Student: The target is large ribosomal subunit protein uL10 from Armatimonadota, possibly just one domain of it. Its site is largely helical, with a few strand and loop residues.

Target sequence: MATTEQATHASPERRWAREPRAEKVAQVNQIRAWMGEAKAQILVDYRGLSVREITDLRKQLRQSGAELRVVKNTLYRIARDGNIPDALEPHLHGMTAIAFVTGDEAAAAKALTDYIKQARKAEVKALMLGEKVYPATMVDTLAKLPPREVMLAQFLGALQSPITGLVGTLSELIGQFVRTLQAVADKKAETQ

Starting minibinder, 64 residues: DEEKEEEIEELMMLLIMLRIMQNYIKSEMEKSGGFDAKVAEKLLKILEKMKERAEKLLEEVKKQ

Computed backbone of the complex, before any changes:
């Protein structure tokens, strides 16, 4: 009578076999929620980090609007419904951590790259923005982006750079974008 | 060749910046006192067209 009165499975096999399907489904649903909320996902190879180092990295990323999560590759594949781009496939092996970025993408990338540089451990595997996968080297580019106002100027400069064919194909769209932004700025000045 | 690889990297950087700008405009639409929805939609449509053209050019450069 001192033991629990609640129904439990008496079989040793049933007792030790947790409900893995329900737990697995819950983990998949959690990953789906993180994917749906994130603006970006940065895949990280975290092997070689101690528990203290992982905790420190997670804290620094959280301060920059990102949550670092260790994910099982098989559960991540299920969360994506098997839709794994060719560029992403090589990175879904081994122990995978993902920084799910809900805040400023550039700030999160900078926090991660600064940590790797200082600790000389961990490495970026890939960056996912929208449906497109970018190589790890582009995370360094992302990390160097300035605050929003300065980023707009750099964005317009990049659009005007001498990339073969690009200026001609985008010139009208650049003009439309600039005129629309100027209209926003003029309207705000009128209402203040 | 080095020139081709530089073009690929520049196009990838442009695509990253276009997506970040889209994310920023979407977040401003959701804020109280943020961007007007009609202006935000127009900006997003322009950025989407830029993205499509840049993606097409990236694929063409990769085929070289």
């Amino acid at each position: 009578m001192a033991t629990t009165e609640q129904a439990t499975h008496a079989s040793p096999e049933r007792r030790w076999a947790r409900e893995p399907r329900a737990e697995k489904v819950a983990q998949v649903n959690q990953i789906r929620a993180w994917m749906g909320e994130a603006k970006a996902q940065i895949l990280v190879d975290y092997r070689g980090l101690s528990v203290r180092e992982i905790t420190d990295l997670r804290k620094q990323l959280r301060q920059s609007g990102a949550e670092l999560r260790v994910v099982k590759n098989t559960l991540y594949r299920i969360a994506r419904d098997g839709n794994i781009p060719d560029a992403l496939e090589p990175h879904l092996h081994g122990m995978t951590a993902i920084a799910f970025v809900t805040g400023d993408e550039a700030a999160a990338a900078k926090a991660l790259t600064d940590y790797i540089k200082q600790a000389r451990k961990a490495e970026v595997k890939a960056l996912m923005l929208g449906e497109k996968v970018y190589p790890a080297t582009m995370v360094d580019t992302l990390a160097k982006l300035p605050p929003r106002e300065v980023m707009l100027a750099q964005f317009l400069g990049a659009l005007q750079s001498p990339i073969t064919g690009l200026v001609g194909t985008l010139s009208e769209l650049i003009g439309q974008f600039v005129r629309t932004l100027q209209a926003v700025a003029d309207k705000k000045a009128e209402t203040q | 060749d080095e020139e081709k690889e530089e073009e690929i990297e520049e196009l990838m950087m442009l695509l990253i910046m276009l997506r970040i700008m889209q994310n920023y405009i979407k977040s401003e639409m959701e804020k109280s006192g943020g961007f007007d929805a009609k202006v935000a939609e127009k900006l997003l449509k322009i950025l989407e067209k830029m993205k499509e053209r840049a993606e097409k050019l990236l694929e063409e450069v990769k085929k070289q």

How do they meet?

Tutor: Binder helix 1 lies against target residues including L129, Y134, M138 and F155, while helix 2 covers the target's L170, L173 and F177. All structures and binding changes here are computed predictions, with no laboratory measurement behind them.

Student: The first binder mutant combines I16→L and L47→K. I16 touches target L129, Y134 and M138, and L47 touches target F177. What happens?

Tutor: Predicted affinity decreases sharply, and no reliable binding arrangement emerges. Lysine may put a charge against an aromatic surface, and leucine branches differently from isoleucine, so either could be responsible. The starting design remains our baseline.

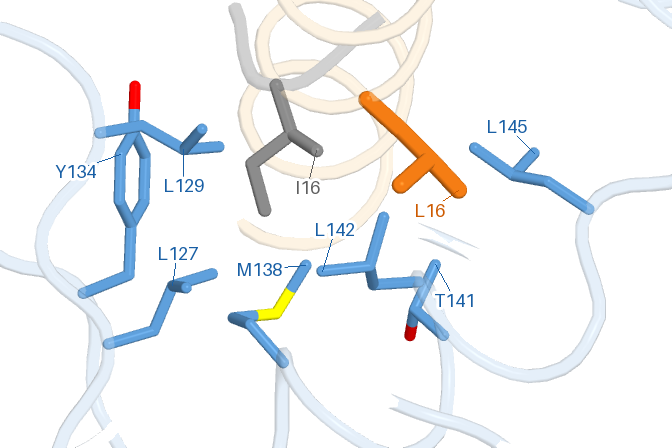
I16→L overlaid on the earlier pose, with the old side chain gray, the new one orange and target residues, including L129, Y134 and M138, blue. Dashes in these pictures mark polar contacts in a single prediction; the text counts only contacts that most of the models share.

Student: What about L15→E with I20→E? L15 meets target K132 and Y134, while I20 meets target E105, L142 and M151.

Tutor: The pair is predicted to weaken binding greatly, leaving the binder's placement uncertain. Burying carboxylates is probably costly, and E20 could also repel target E105.

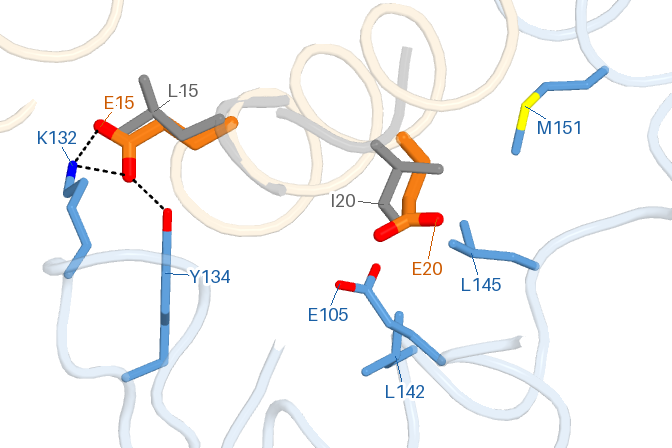
L15→E and I20→E near target E105, K132, Y134 and L142.

Student: Binder M17 rests on target L145, Q154 and F155, and L43 on target F177, T180 and L181. How do M17→Y and L43→K fare?

Tutor: Together they are predicted to be strongly deleterious, with no dependable pose. A rigid ring may not fit where methionine bends, or lysine may suit its mostly nonpolar surroundings poorly.

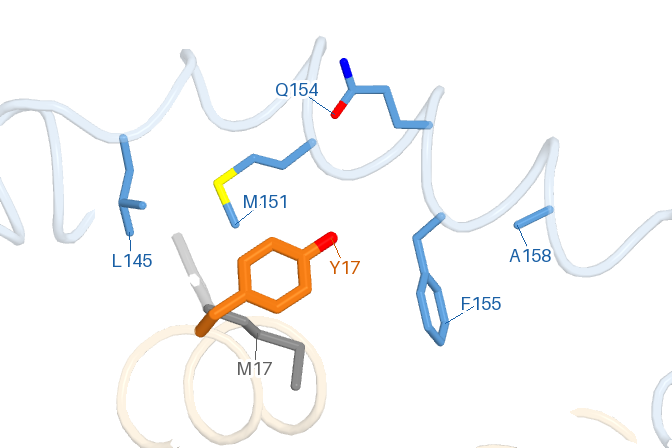
M17→Y beside target L145, Q154 and F155.

Student: And I16→Y alone, at the contact with target L129, Y134 and M138?

Tutor: Predicted affinity decreases greatly, and the binder cannot be placed with confidence. This single substitution shows that position 16 is sensitive, probably because the space cannot accommodate a large ring with a polar tip.

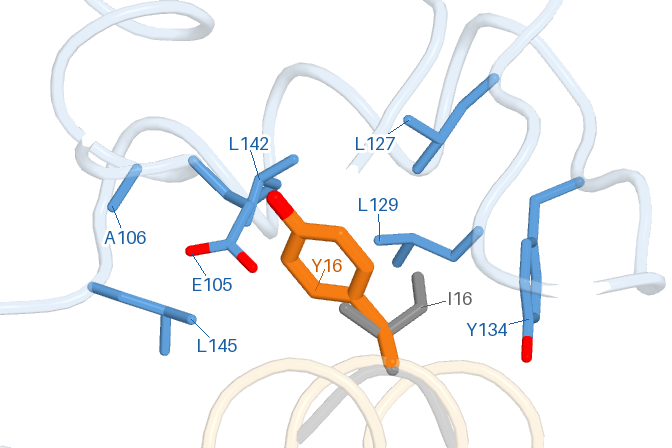
I16→Y overlaid on the earlier pose, among target L127, L129, Y134 and L142.

Student: Next is I20→F with L43→S. The isoleucine contacts target E105, L142 and M151, and the leucine target F177, T180 and L181.

Tutor: This mutant is predicted to weaken binding severely, and it gives no convincing complex. Serine may be too polar for that patch, although the pair cannot separate its effect from phenylalanine's.

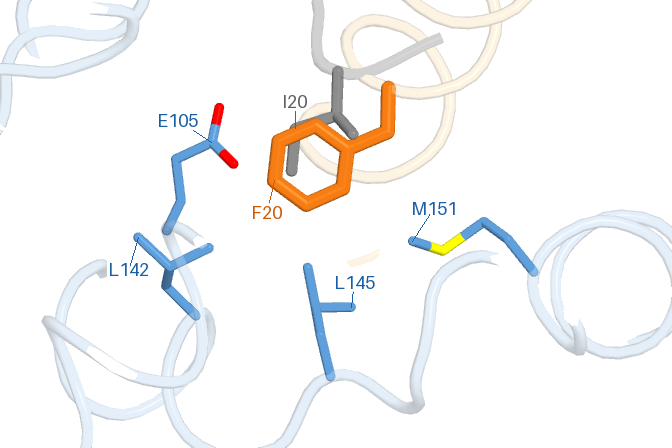
I20→F near target E105, L142, L145 and M151.

Student: What of S27→E and L57→K? S27 only grazes target K39 and R148, and L57 leans on target L166.

Tutor: They are predicted to strengthen binding, and both enter the baseline. E27 forms salt bridges with target K39 and R148, while K57 still touches target L166. Nearby, binder I20 loses target M151. The likely gain is a longer, acidic side chain reaching two positive charges, though neither substitution is tested alone.

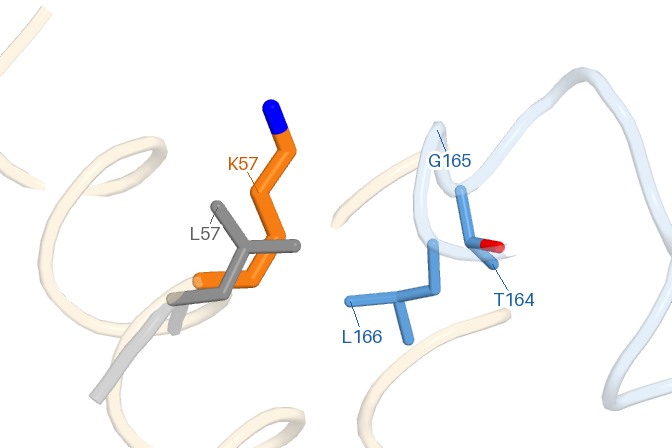
L57→K beside target T164, G165 and L166.

Student: From that baseline, what do Y24→D and K57→D do? Y24 lies against target R148, and K57 against target L166.

Tutor: Predicted affinity decreases steeply, with no trustworthy pose. Aspartate might seem a natural partner for arginine, but it cannot supply tyrosine's broad face. It also lacks lysine's long carbon stem, so either position could contribute.

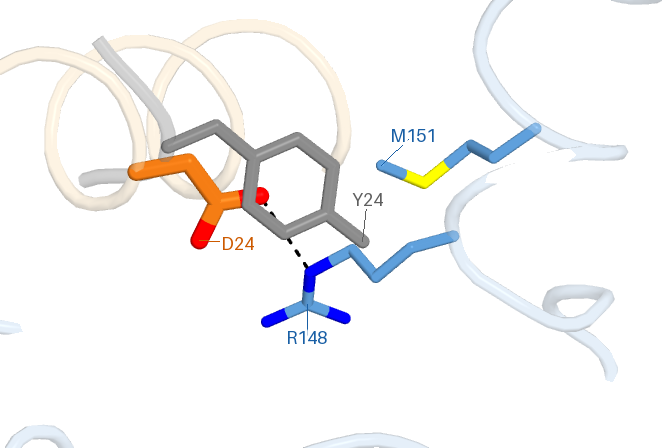
Y24→D near target R148 and M151.

Student: Binder I20 now touches target E105. What about I20→V?

Tutor: It is predicted to be neutral, so the baseline keeps isoleucine. Valine retains target E105 and adds target L145, suggesting that a slightly smaller hydrophobic group serves about equally well.

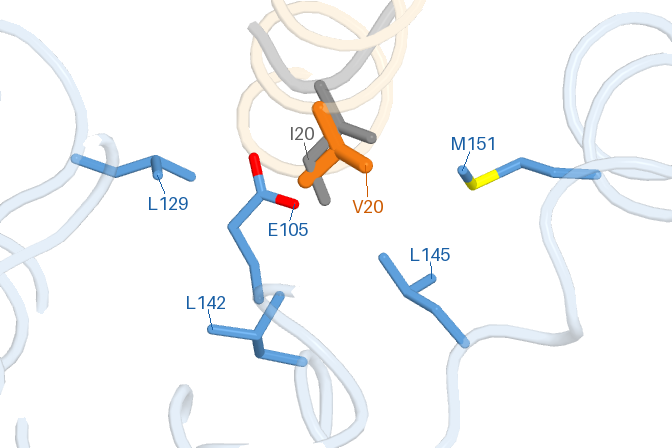
I20→V among target E105, L142 and L145.

Student: Suppose I20→F, at that same contact, comes with K49→L, where lysine touches target L173?

Tutor: Predicted affinity is essentially unchanged, and neither is kept. F20 reaches target E105, L142 and L145, and L49 stays on target L173. Position 20 apparently has room for a ring. That points toward L43→S as the earlier problem, although the baseline differs.

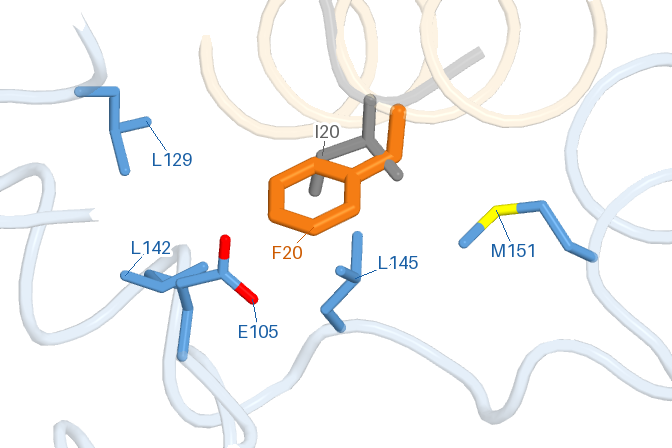
I20→F with target E105, L129, L142 and L145.

Student: Binder R53 hydrogen-bonds to the backbone of target T169 and contacts target L170 and L173. What does R53→E do?

Tutor: The charge reversal is predicted to be neutral and is not carried forward. Glutamate touches target T169 and L170 without the hydrogen bond, so that bond probably contributes little in this pose.

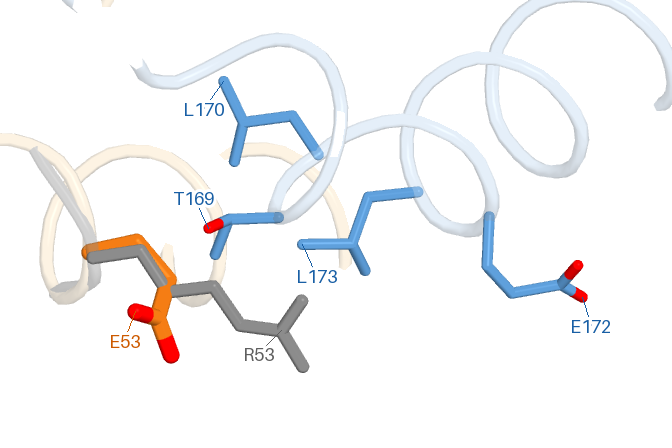
R53→E beside target T169, L170 and L173.

Student: How about E9→F, where the glutamate sits against target M138?

Tutor: It is predicted to weaken binding. The ring contacts target M138 and T141, but binder L11 loses target T164 and binder L14 loses target A158. Extra bulk here may disturb packing further along the helix.

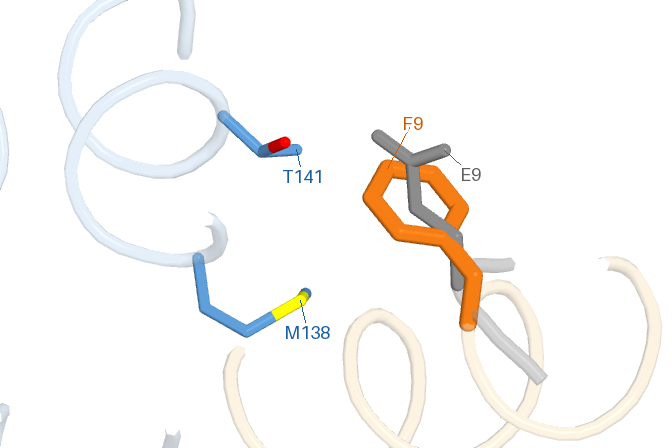
E9→F near target M138 and T141.

Student: Then consider L15→Y with N23→Q. L15 touches target K132 and Y134, and N23 hydrogen-bonds to target E105.

Tutor: The combination is predicted to be highly deleterious, and its docking is unresolved. Tyrosine might crowd its neighbors, or glutamine's extra carbon might misplace the hydrogen-bonding amide.

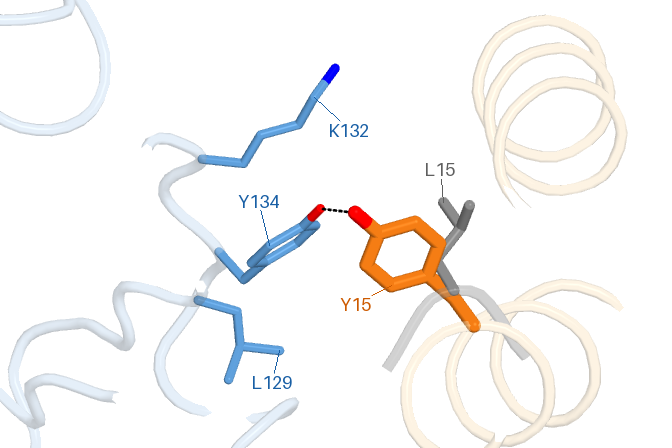
L15→Y beside target L129, K132 and Y134.

Student: And L15→M with I16→R? Both original residues touch target Y134, with L15 also on target K132, and I16 on target L129 and M138.

Tutor: Predicted affinity decreases drastically, leaving no credible pose. I suspect the long, charged arginine in a hydrophobic pocket, given the sensitivity of position 16, but methionine may contribute.

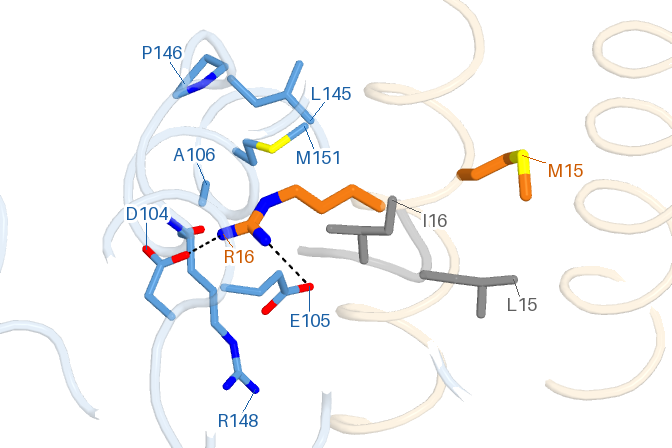
I16→R and L15→M with target D104, E105, L145 and R148.

Student: What follows from E9→W and L11→F? E9 contacts target M138, and L11 target T164 and L166.

Tutor: This mutant is predicted to be deleterious. W9 reaches target M138 and T141, but F11 only skims the leucine's former partners. Binder L14 loses target A158, as it does with E9→F, so both rings at position 9 may unsettle the helix similarly. The share due to F11 is unclear.

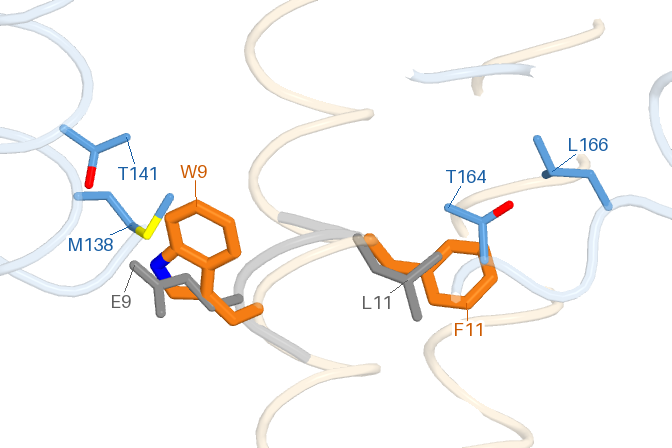
E9→W and L11→F near target M138, T141, T164 and L166.

Student: What if Y24→N and K57→E replace the residues touching target R148 and L166, respectively?

Tutor: They are predicted to weaken binding greatly. Both new residues keep those partners, but binder M12 loses target Y134 and binder L15 loses target K132, while binder R19 picks up both. The contacts do not readily explain so large a drop, though losing the ring's surface may matter.

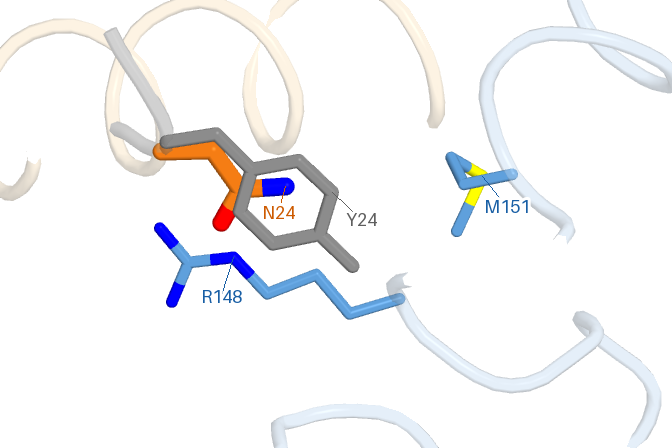
Y24→N beside target R148 and M151.

Student: How does Y24→K fare with E28→L? Y24 rests on target R148, while E28 has no consistent target partner.

Tutor: Predicted affinity decreases sharply, with no well-defined complex. Lysine could repel target R148. Every mutant lacking Y24 fares badly, which suggests the ring matters, although each carries another substitution.

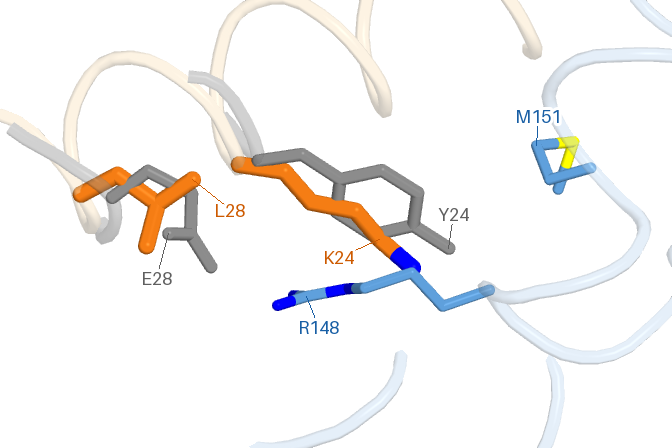
Y24→K and E28→L overlaid on the earlier pose, with target R148 and M151.

Student: What about L43→P, in helix 2, where leucine contacts target F177, T180 and L181?

Tutor: It is predicted to be beneficial and joins the baseline. The binder shifts, bringing P43 onto target L156. Binder M17 gains target M151 and L181, and binder I20 regains target M151, while binder E10 and L11 lose contacts around target I163 to L166. Proline lacks a backbone amide hydrogen and often disrupts helices. Here it may favor a different seating while remaining nonpolar, unlike lysine or serine.

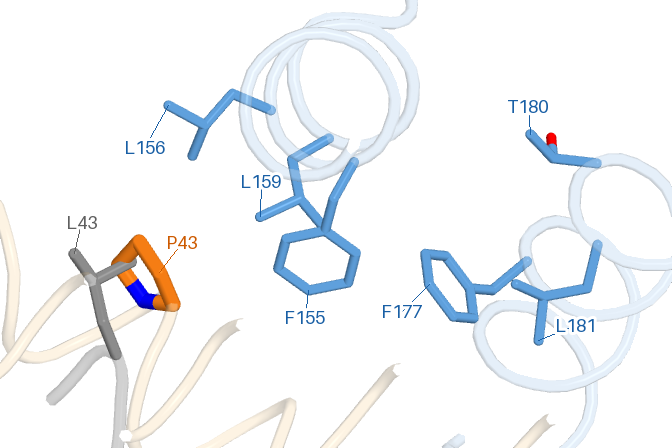
L43→P with target L156, F177, T180 and L181.

Student: In this pose, binder I16 touches target L127, L129, Y134 and M138. What does I16→A do?

Tutor: It is predicted to weaken binding greatly, and the pose moves again. Alanine keeps target Y134 and M138 and makes a backbone hydrogen bond to that tyrosine, but no longer reaches target L127 or L129. It probably underfills the pocket that I16→Y seems to overfill.

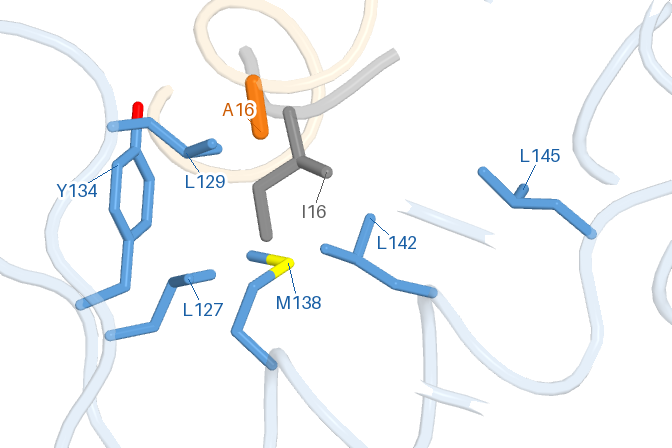
I16→A among target L127, L129, Y134 and M138.

Student: Which design comes out best overall?

Tutor: The one carrying S27→E, L43→P and L57→K, whose predicted affinity increases greatly over the start and whose interface is modelled with confidence.

Its sequence is: DEEKEEEIEELMMLLIMLRIMQNYIKEEMEKSGGFDAKVAEKPLKILEKMKERAEKKLEEVKKQ

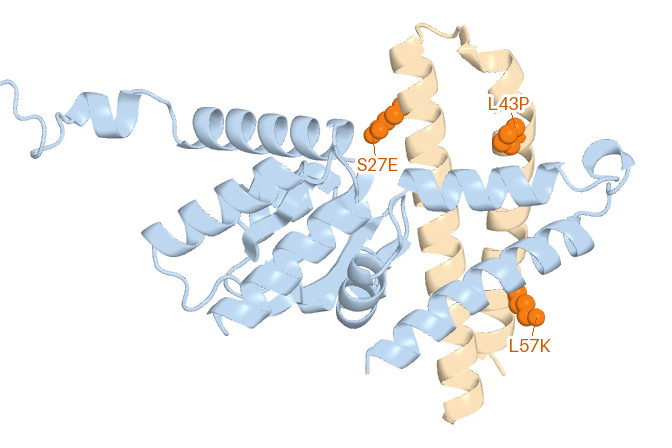
The whole final complex, with the target pale blue, the binder pale orange and side chains that differ from the start as orange spheres.

Student: So what does this target want from a binder?

Tutor: The predictions favor a closely fitted hydrophobic face with complementary polar residues at its edge. The clearest preference is isoleucine at binder position 16, against target L127, L129, Y134 and M138, with binder M12 and L15 alongside. Position 20 is more forgiving, accepting valine or phenylalanine, at least before the pose shifts.

At the edge, they favor glutamate at 27 between target K39 and R148, asparagine at 23 bonding to target E105, and tyrosine at 24 against target R148, though all three are judged from paired substitutions. Proline at 43 favors a pose in which binder L14, M17, M21, I46, L47 and M50 cover the nonpolar surface around target M151, F155, F177 and L181. That benefit is probably particular to this fold.

The predictions argue against a much larger or smaller residue at 16, aromatic bulk at 9, losing the ring at 24, and charged or small polar residues within the hydrophobic face.